Minibinder variants against ribosomal RNA large subunit methyltransferase H

The target is bacterial ribosomal RNA large subunit methyltransferase H.

Target sequence: MKQRSPTRLRILWPGKTRSREWRTLQEFYLARIRQMEPCELVEAKEAKGLDDRQAERIMQIEAKNLEKHLRDDYIICLLDRGKEMSSEDLARLIGERIVSSRPTAFVVGGFAGLAAGVLERAGLQLSLSRMTFSHELCRVALLEQIYRALTILKGKHYAK

Starting binder sequence: SKQDEASQRILKLARQLVAELKELIKKMQEEPKKAKYFSGLFKFMAKLLARMIWHFLERPNLSKKNAKKARKIRKKLQKVYKKFEKVAKKLAKS

This is the structural model for those sequences.
């Protein structure tokens, strides 16, 4: 067992957010989440040296890299065609997950998306919206929605 | 300072998001068949931007200069949202 407390909420995606602006907002929301609940962000190794036209191979490499950090986690994949949830529904889900015996891992794809193998392991495919955005926006949107859910769960004020 | 630099990056991103919101309105007008999809995109991004601006203005050590910039962006967002509502209403009548 590690020397640190077990983390019930984990967030995984391949590669670092390269935009300094999106990274600033990412760190802002991650810090606010951590004030309410221990939360681990894992920036797994991204596929390198491949042409964008090799999307399927990129997805498979990045899936293997993500899987190195997944153990017994309950996996929630972010997918635009997944299940839509209100902020209240997400708060209820997170409340159930943080008292669960298994850690919960929110998994976000990189530029090329998520491989079928990761999607098949997911206990839930979650949609924040039917829209398709850059992976950087999706990452920050997820963090903001988790933060909002935690404020609902813990009765804290959060601006409209 | 390090806080000022972070604030400037967030302000830059907010301006970029306002520009993207304006483009979504144009897409709603250009592609009425996808108007519902673009409307959903608009609402999601506008809410994210409003929350980001609100959190930015909440910070106790925000410089007067950056606070003024944040208020300007908030006013721009309000104008863009009003235009969105007019376009969405007009498309719903068609």
């Amino acid at each position: 067992m590690k020397q640190r407390s077990p983390t019930r909420l984990r967030i995984l995606w391949p590669g670092k957010t390269r935009s300094r602006e999106w990274r600033t907002l990412q760190e802002f929301y991650l810090a606010r989440i951590r004030q309410m609940e221990p939360c681990e962000l894992v920036e797994a190794k991204e596929a390198k040296g491949l042409d964008d036209r090799q999307a399927e191979r990129i997805m498979q490499i990045e899936a293997k890299n993500l899987e190195k950090h997944l153990r017994d986690d309950y996996i929630i994949c972010l997918l635009d065609r997944g299940k839509e949830m209100s902020s209240e529904d997400l708060a209820r889900l997170i409340g159930e997950r943080i008292v669960s015996s298994r850690p919960t891992a929110f998994v976000v794809g990189g530029f090329a998306g998520l491989a079928a193998g990761v999607l098949e392991r997911a206990g839930l495919q979650l949609s924040l919206s039917r829209m398709t955005f850059s992976h950087e926006l999706c990452r920050v949107a997820l963090l903001e929605q988790i933060y909002r859910a935690l404020t609902i769960l813990k009765g804290k004020h959060y601006a409209k | 300072s390090k806080q000022d630099e972070a604030s400037q990056r967030i302000l830059k991103l907010a301006r970029q998001l306002v520009a993207e919101l304006k483009e979504l309105i144009k897409k709603m007008q250009e592609e009425p068949k996808k108007a519902k999809y673009f409307s959903g995109l608009f609402k999601f991004m506008a809410k994210l931007l409003a929350r980001m601006i609100w959190h930015f203005l909440e910070r106790p050590n925000l410089s007067k200069k950056n606070a003024k910039k944040a208020r300007k962006i908030r006013k721009k967002l309000q104008k863009v949202y009003k235009k969105f509502e007019k376009v969405a209403k007009k498309l719903a009548k068609s």

All structures and binding outcomes here are computational estimates, and none has been measured.

The first candidate carries Met45→Phe in the binder's helix 2, and the calculation strongly disfavors it. Met45 has no steady target contact in the starting design, yet with Phe the binder cannot be placed reliably. A rigid ring may not fit where a flexible chain does. The starting design remains the parent.

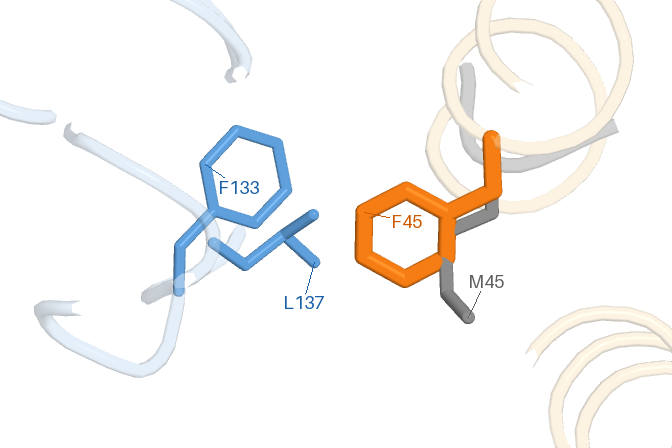
Met45→Phe near target Phe133 and Leu137, with the old side chain gray, the new one orange and target residues blue. Throughout, dashed lines are the polar contacts of just the one model drawn; the text goes by what most predictions agree on, which may be fewer bonds.

Arg59→Asp, in the loop after helix 2, is favored. Arg59 has no steady partner, while Asp59 just grazes target Arg32, so a negative charge probably suits this neighborhood better than a positive one. Binder Leu48 gains contact with target Ala141, although binder Arg51 stops packing on target Lys160 and binder His55 loses its hydrogen bond to Arg32. This candidate becomes the parent.

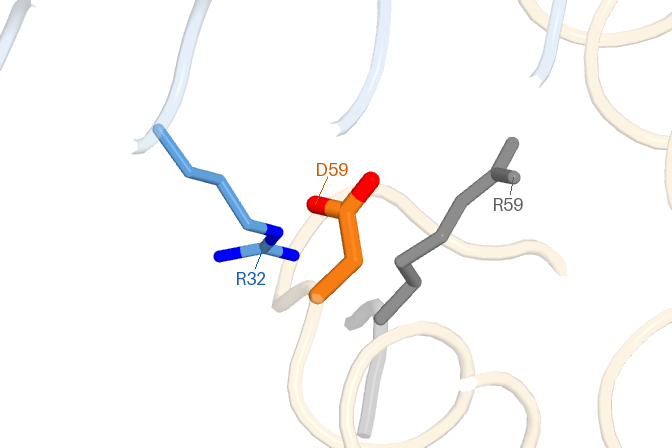
Arg59→Asp beside target Arg32.

Gln8→Lys in helix 1 leaves the prediction essentially unchanged. Neither side chain steadily reaches the target. Binder Met45 loses contact with target Leu137, and binder Arg51 loses a hydrogen bond to the backbone of target Lys160, at no apparent cost. The parent keeps Gln8.

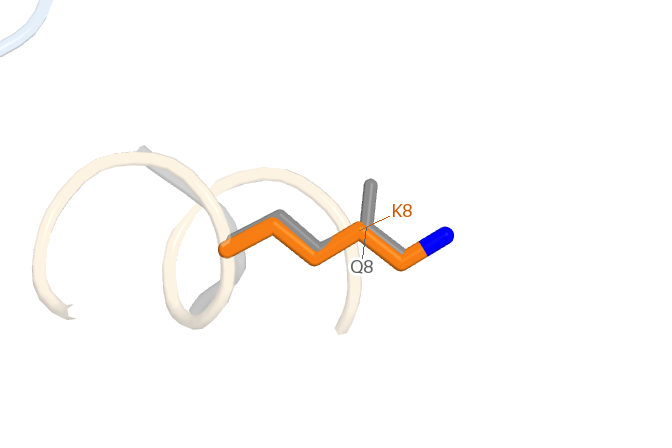
Gln8→Lys, with no target residue near enough to draw.

Leu17→Tyr in helix 1, paired with Asp59→Gly, is strongly disfavored. Tyr17 keeps leucine's contact with target Trp22 and adds Leu137, but binder Met45 and Leu48 lose target Leu137 and Ala141, respectively. Gly59 still grazes target Arg32, without a complementary charge. Crowding by the ring or loss of the acid could be responsible, and neither mutation is kept.

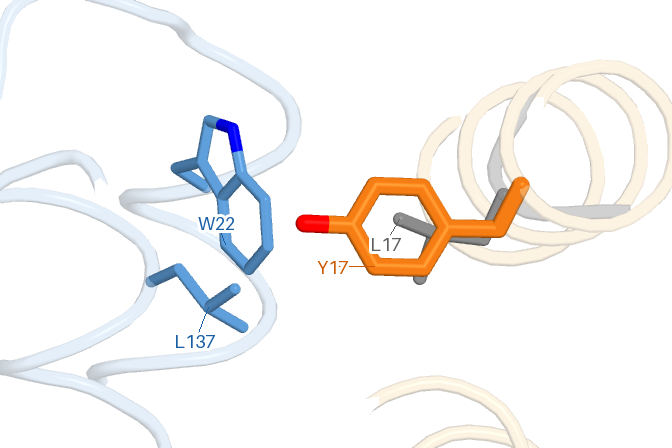
Leu17→Tyr with target Trp22 and Leu137.

The next candidate combines Tyr37→Ile in helix 2 with Asp59→Glu and is strongly disfavored. Glu59 forms a salt bridge with target Arg32, but Ile37 gives up tyrosine's packing on target Met131. Binder Arg9 and Ile10 also lose target Thr24 and Phe28, respectively. The lost packing seems to outweigh the salt bridge, and the parent stands.

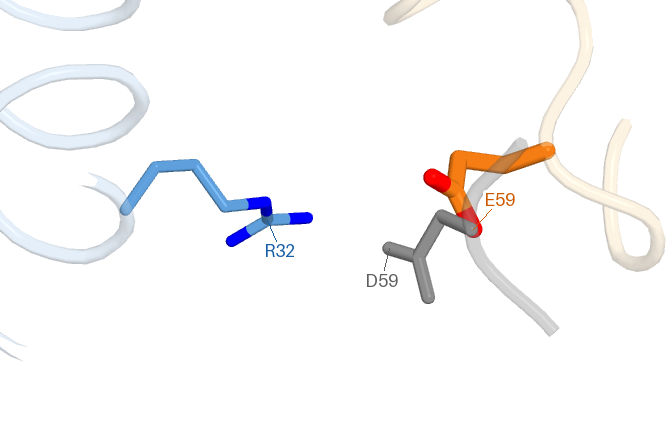
Asp59→Glu beside target Arg32.

Leu13→Met in helix 1 is disfavored by a wide margin and dropped. Leu13 rests against target Glu21, Trp22 and Leu25, whereas the Met variant has no dependable binding pose. Both side chains are hydrophobic, which suggests that leucine's branched shape matters here.

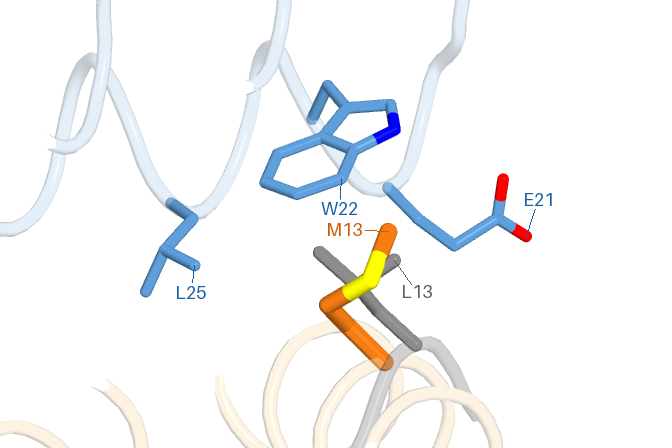
Leu13→Met with target Glu21, Trp22 and Leu25.

Ile10→Glu in helix 1 comes with Arg51→Gln and Met52→His in helix 2, and the calculation strongly disfavors the set. In the parent, Ile10 packs against target Thr24 and Phe28, Met52 meets target Leu25, and Arg51 forms a salt bridge with target Glu144. Making two hydrophobic positions polar while removing that charge may explain why no reliable complex emerges. The parent stays.

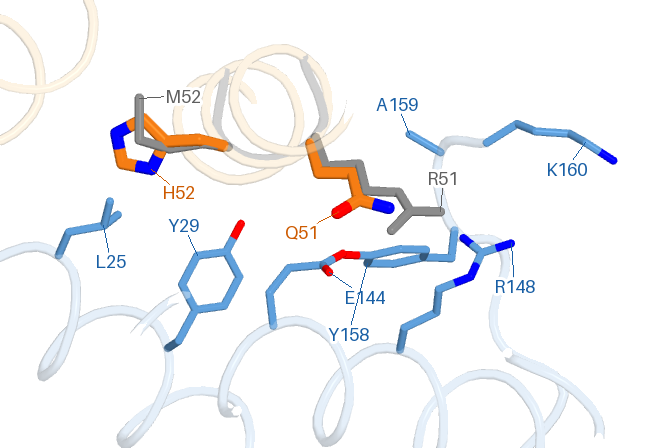
Arg51→Gln and Met52→His laid onto the parent's pose, near target Leu25, Tyr29, Glu144 and Arg148.

Arg9→Pro in helix 1 together with Met52→Tyr is strongly disfavored and discarded. The parent's Arg9 lies against target Glu21 and Thr24, but the candidate's placement is too uncertain to assign contacts. Proline may disrupt the helix, or tyrosine may sit poorly by target Leu25.

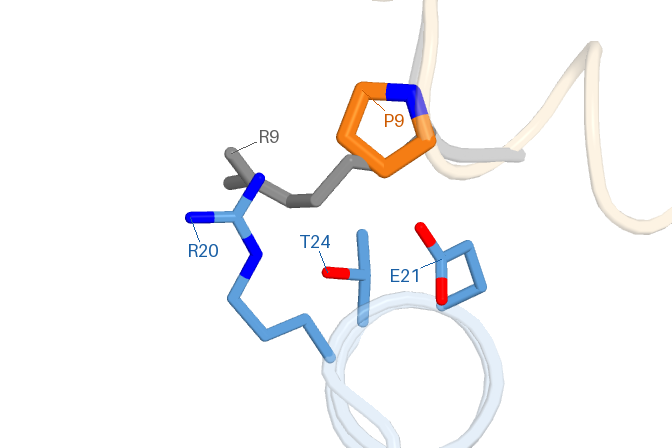
Arg9→Pro laid onto the parent's pose, near target Arg20, Glu21 and Thr24.

Arg9→Lys joins two helix 2 mutations, Met45→Val and Leu48→Ile, in a candidate that is heavily disfavored. In the parent, Met45 and Leu48 share target Leu137, and Leu48 also covers Ala141 and Glu144. The variant has no trustworthy pose and is set aside. Valine and isoleucine branch close to the backbone and may spoil the helix or its packing, though no single mutation can be blamed.

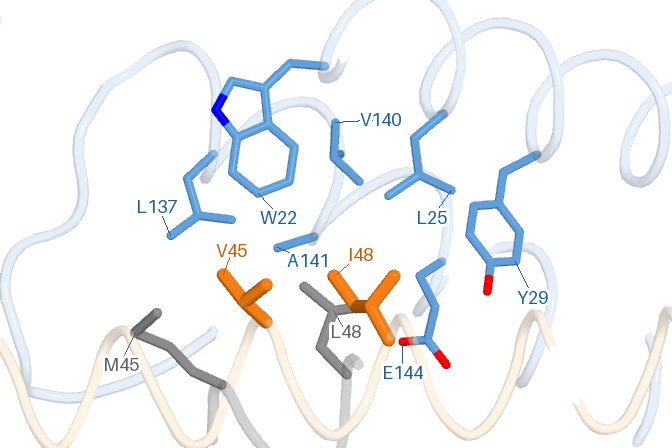
Leu48→Ile and Met45→Val near target Leu137, Val140, Ala141 and Glu144.

For Phe44→Ala alone, in helix 2, the calculation is strongly unfavorable. The parent's ring lies against target Ser129, Phe133 and Ala141, a surface that a methyl group presumably cannot cover. No convincing complex is predicted, and Phe44 stays.

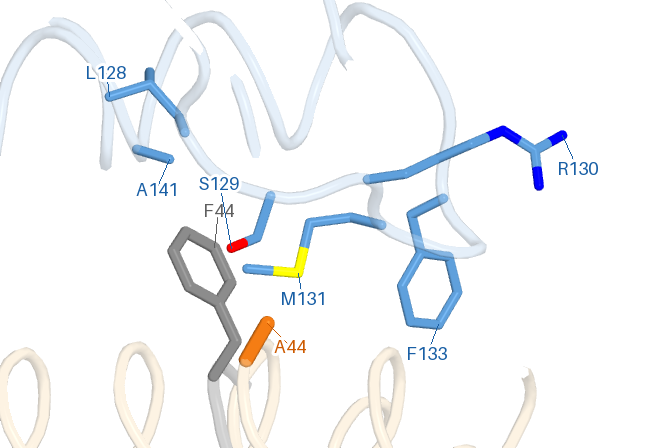
Phe44→Ala near target Leu128, Ser129, Phe133 and Ala141.

Met52→Ile with Tyr81→Ile in helix 3 is strongly favored. Ile52 keeps methionine's contact with target Leu25 and adds Tyr29, while position 81 has no steady target contact before or after. Binder Arg51 loses its hydrogen bond to the target Lys160 backbone. Better hydrophobic packing at 52 is a plausible cause, but an effect of Ile81 on the binder's fold cannot be excluded. Both pass into the new parent.

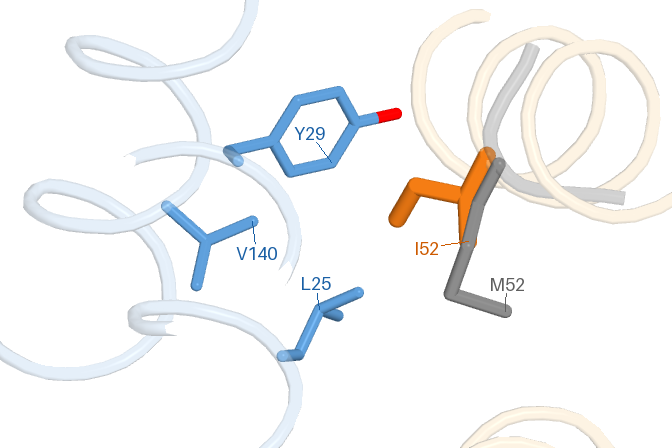
Met52→Ile with target Leu25, Tyr29 and Val140.

With Phe44→Asp and Asp59→Pro, the candidate is strongly disfavored. Asp44 keeps target Ser129, touches Met131 and hydrogen bonds to the Arg130 backbone, but gives up Leu128, Phe133 and Ala141. Pro59 no longer reaches target Arg32. Binder Arg9, Ile10 and Tyr37 also lose packing, though binder Phe56 gains target Phe28. A charge probably suits the hydrophobic site around 44 poorly, and the loop mutation may add to the cost. Neither is kept.

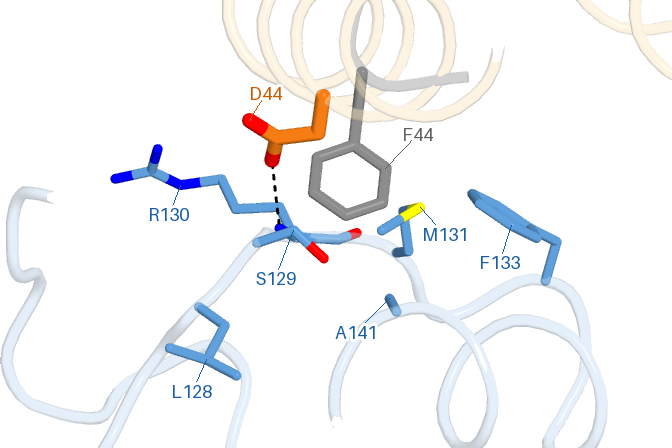
Phe44→Asp near target Ser129, Arg130, Met131 and Phe133.

Tyr37→Phe is neither favored nor disfavored. Either ring packs against target Met131, although binder Leu41 loses its own contact with that residue. The hydroxyl appears dispensable in this parent, which keeps Tyr37.

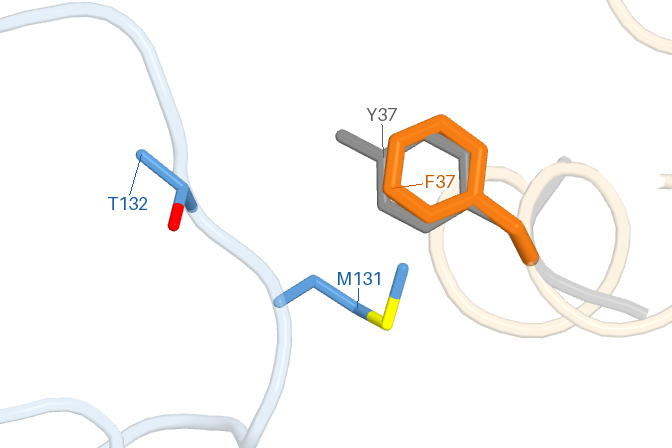
Tyr37→Phe with target Met131 and Thr132.

Ile52→Phe is disfavored, so Ile52 stays. Both side chains meet target Leu25 and Tyr29. The larger ring finds no new partner, but the contacts do not explain the decline.

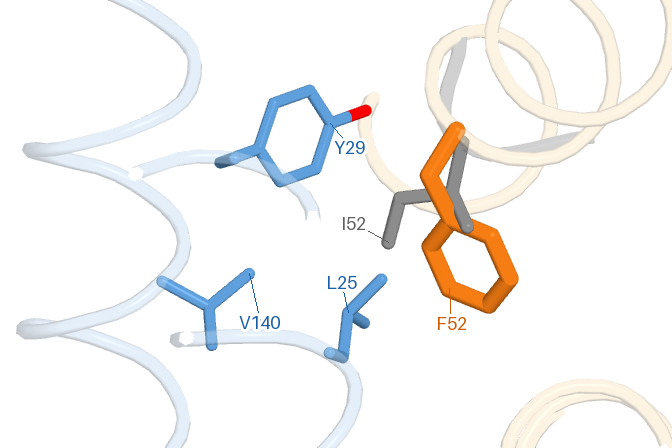
Ile52→Phe with target Leu25, Tyr29 and Val140.

Ile10→Met and Ala14→Phe in helix 1 come with Leu41→Lys in helix 2, and the calculation favors the set. Met10 covers target Thr24, Leu25 and Phe28 as isoleucine does, and position 14 still lacks a steady target contact. Lys41 retains packing on target Met131 and Phe133 and adds a hydrogen bond to the Thr132 backbone. Binder Tyr37 also bonds to that backbone, and binder Met45 gains target Phe133. Lysine's greasy stem and polar tip may suit this target loop, though its contribution is not isolated. This candidate becomes the parent.

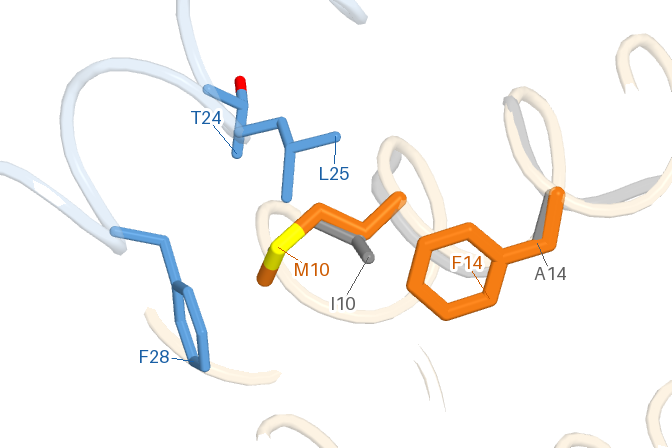
Ile10→Met and Ala14→Phe near target Thr24, Leu25 and Phe28.

Ile52→Phe with Trp54→Lys, both in helix 2, comes out about level with the parent. Phe52 extends beyond target Leu25 and Tyr29 to Trp22, Val140 and Glu144, and binder Phe14 now meets Leu25. Lys54 loses tryptophan's contact with target Ala159. The effects may cancel or both be small, and the pair is not adopted.

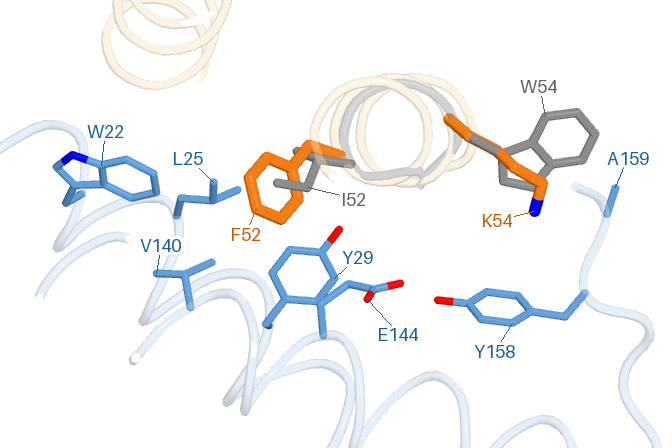
Ile52→Phe and Trp54→Lys near target Trp22, Leu25, Tyr29 and Ala159.

Ile52→Phe alone on this parent makes no clear difference and is not kept. The same added contacts appear with Trp54 intact, suggesting that the tryptophan contributes little. Phe52 is disfavored in the earlier parent but tolerated here, perhaps because the mutations at 10, 14 and 41 alter the packing around it.

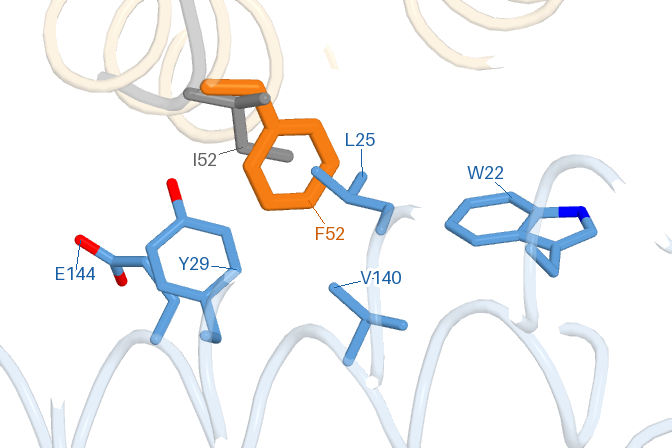
Ile52→Phe with target Trp22, Leu25, Tyr29, Val140 and Glu144.

Leu17→Lys, Phe44→Leu and Arg51→Lys together are strongly disfavored. Lys17 still touches target Trp22, but Leu44 retains only target Phe133. Lys51 keeps the salt bridge to target Glu144 while losing Arg148, Ala159 and Lys160. Binder Arg9 loses packing and Tyr37 its hydrogen bond, though binder His55 gains target Tyr158. Thinner packing across several sites is the likely cause, and the parent stands.

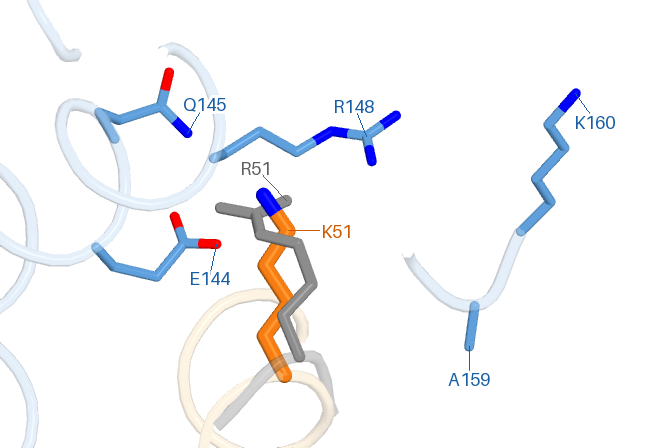
Arg51→Lys near target Glu144, Arg148, Ala159 and Lys160.

The best design carries Ile10→Met, Ala14→Phe, Leu41→Lys, Met52→Ile, Arg59→Asp and Tyr81→Ile. It is strongly favored over the start, and its interface is predicted with confidence.

Final binder sequence: SKQDEASQRMLKLFRQLVAELKELIKKMQEEPKKAKYFSGKFKFMAKLLARIIWHFLEDPNLSKKNAKKARKIRKKLQKVIKKFEKVAKKLAKS

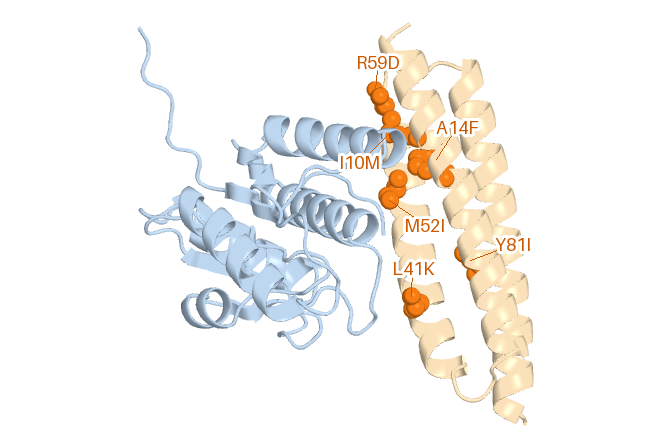
The final complex, with the target pale blue, the binder pale orange and side chains that differ from the start as orange spheres.

The predictions favor a closely fitted hydrophobic face on the binder's first two helices. Single mutations support Leu13 against target Trp22 and Leu25, Phe44 against target Phe133 and Ala141, and a flexible Met45 beside target Leu137. Binder Met10, Leu17, Leu48 and Ile52 complete that face, with less direct evidence for each.

Around it, the favored binder has an aromatic residue at 37 on target Met131, Lys41 bonding to the target Thr132 backbone, Arg51 paired with target Glu144, and His55 against target Phe28 and Tyr29. At 59 the calculation prefers Asp to Arg, and in the final model that acid forms a salt bridge with target Arg32.

The predictions argue against shrinking Phe44, replacing Leu13 with methionine or placing phenylalanine at 45. Combined mutations also caution against proline in helix 1 and polar residues at 10 and 52. An added contact or salt bridge need not improve predicted binding, especially when existing packing is lost.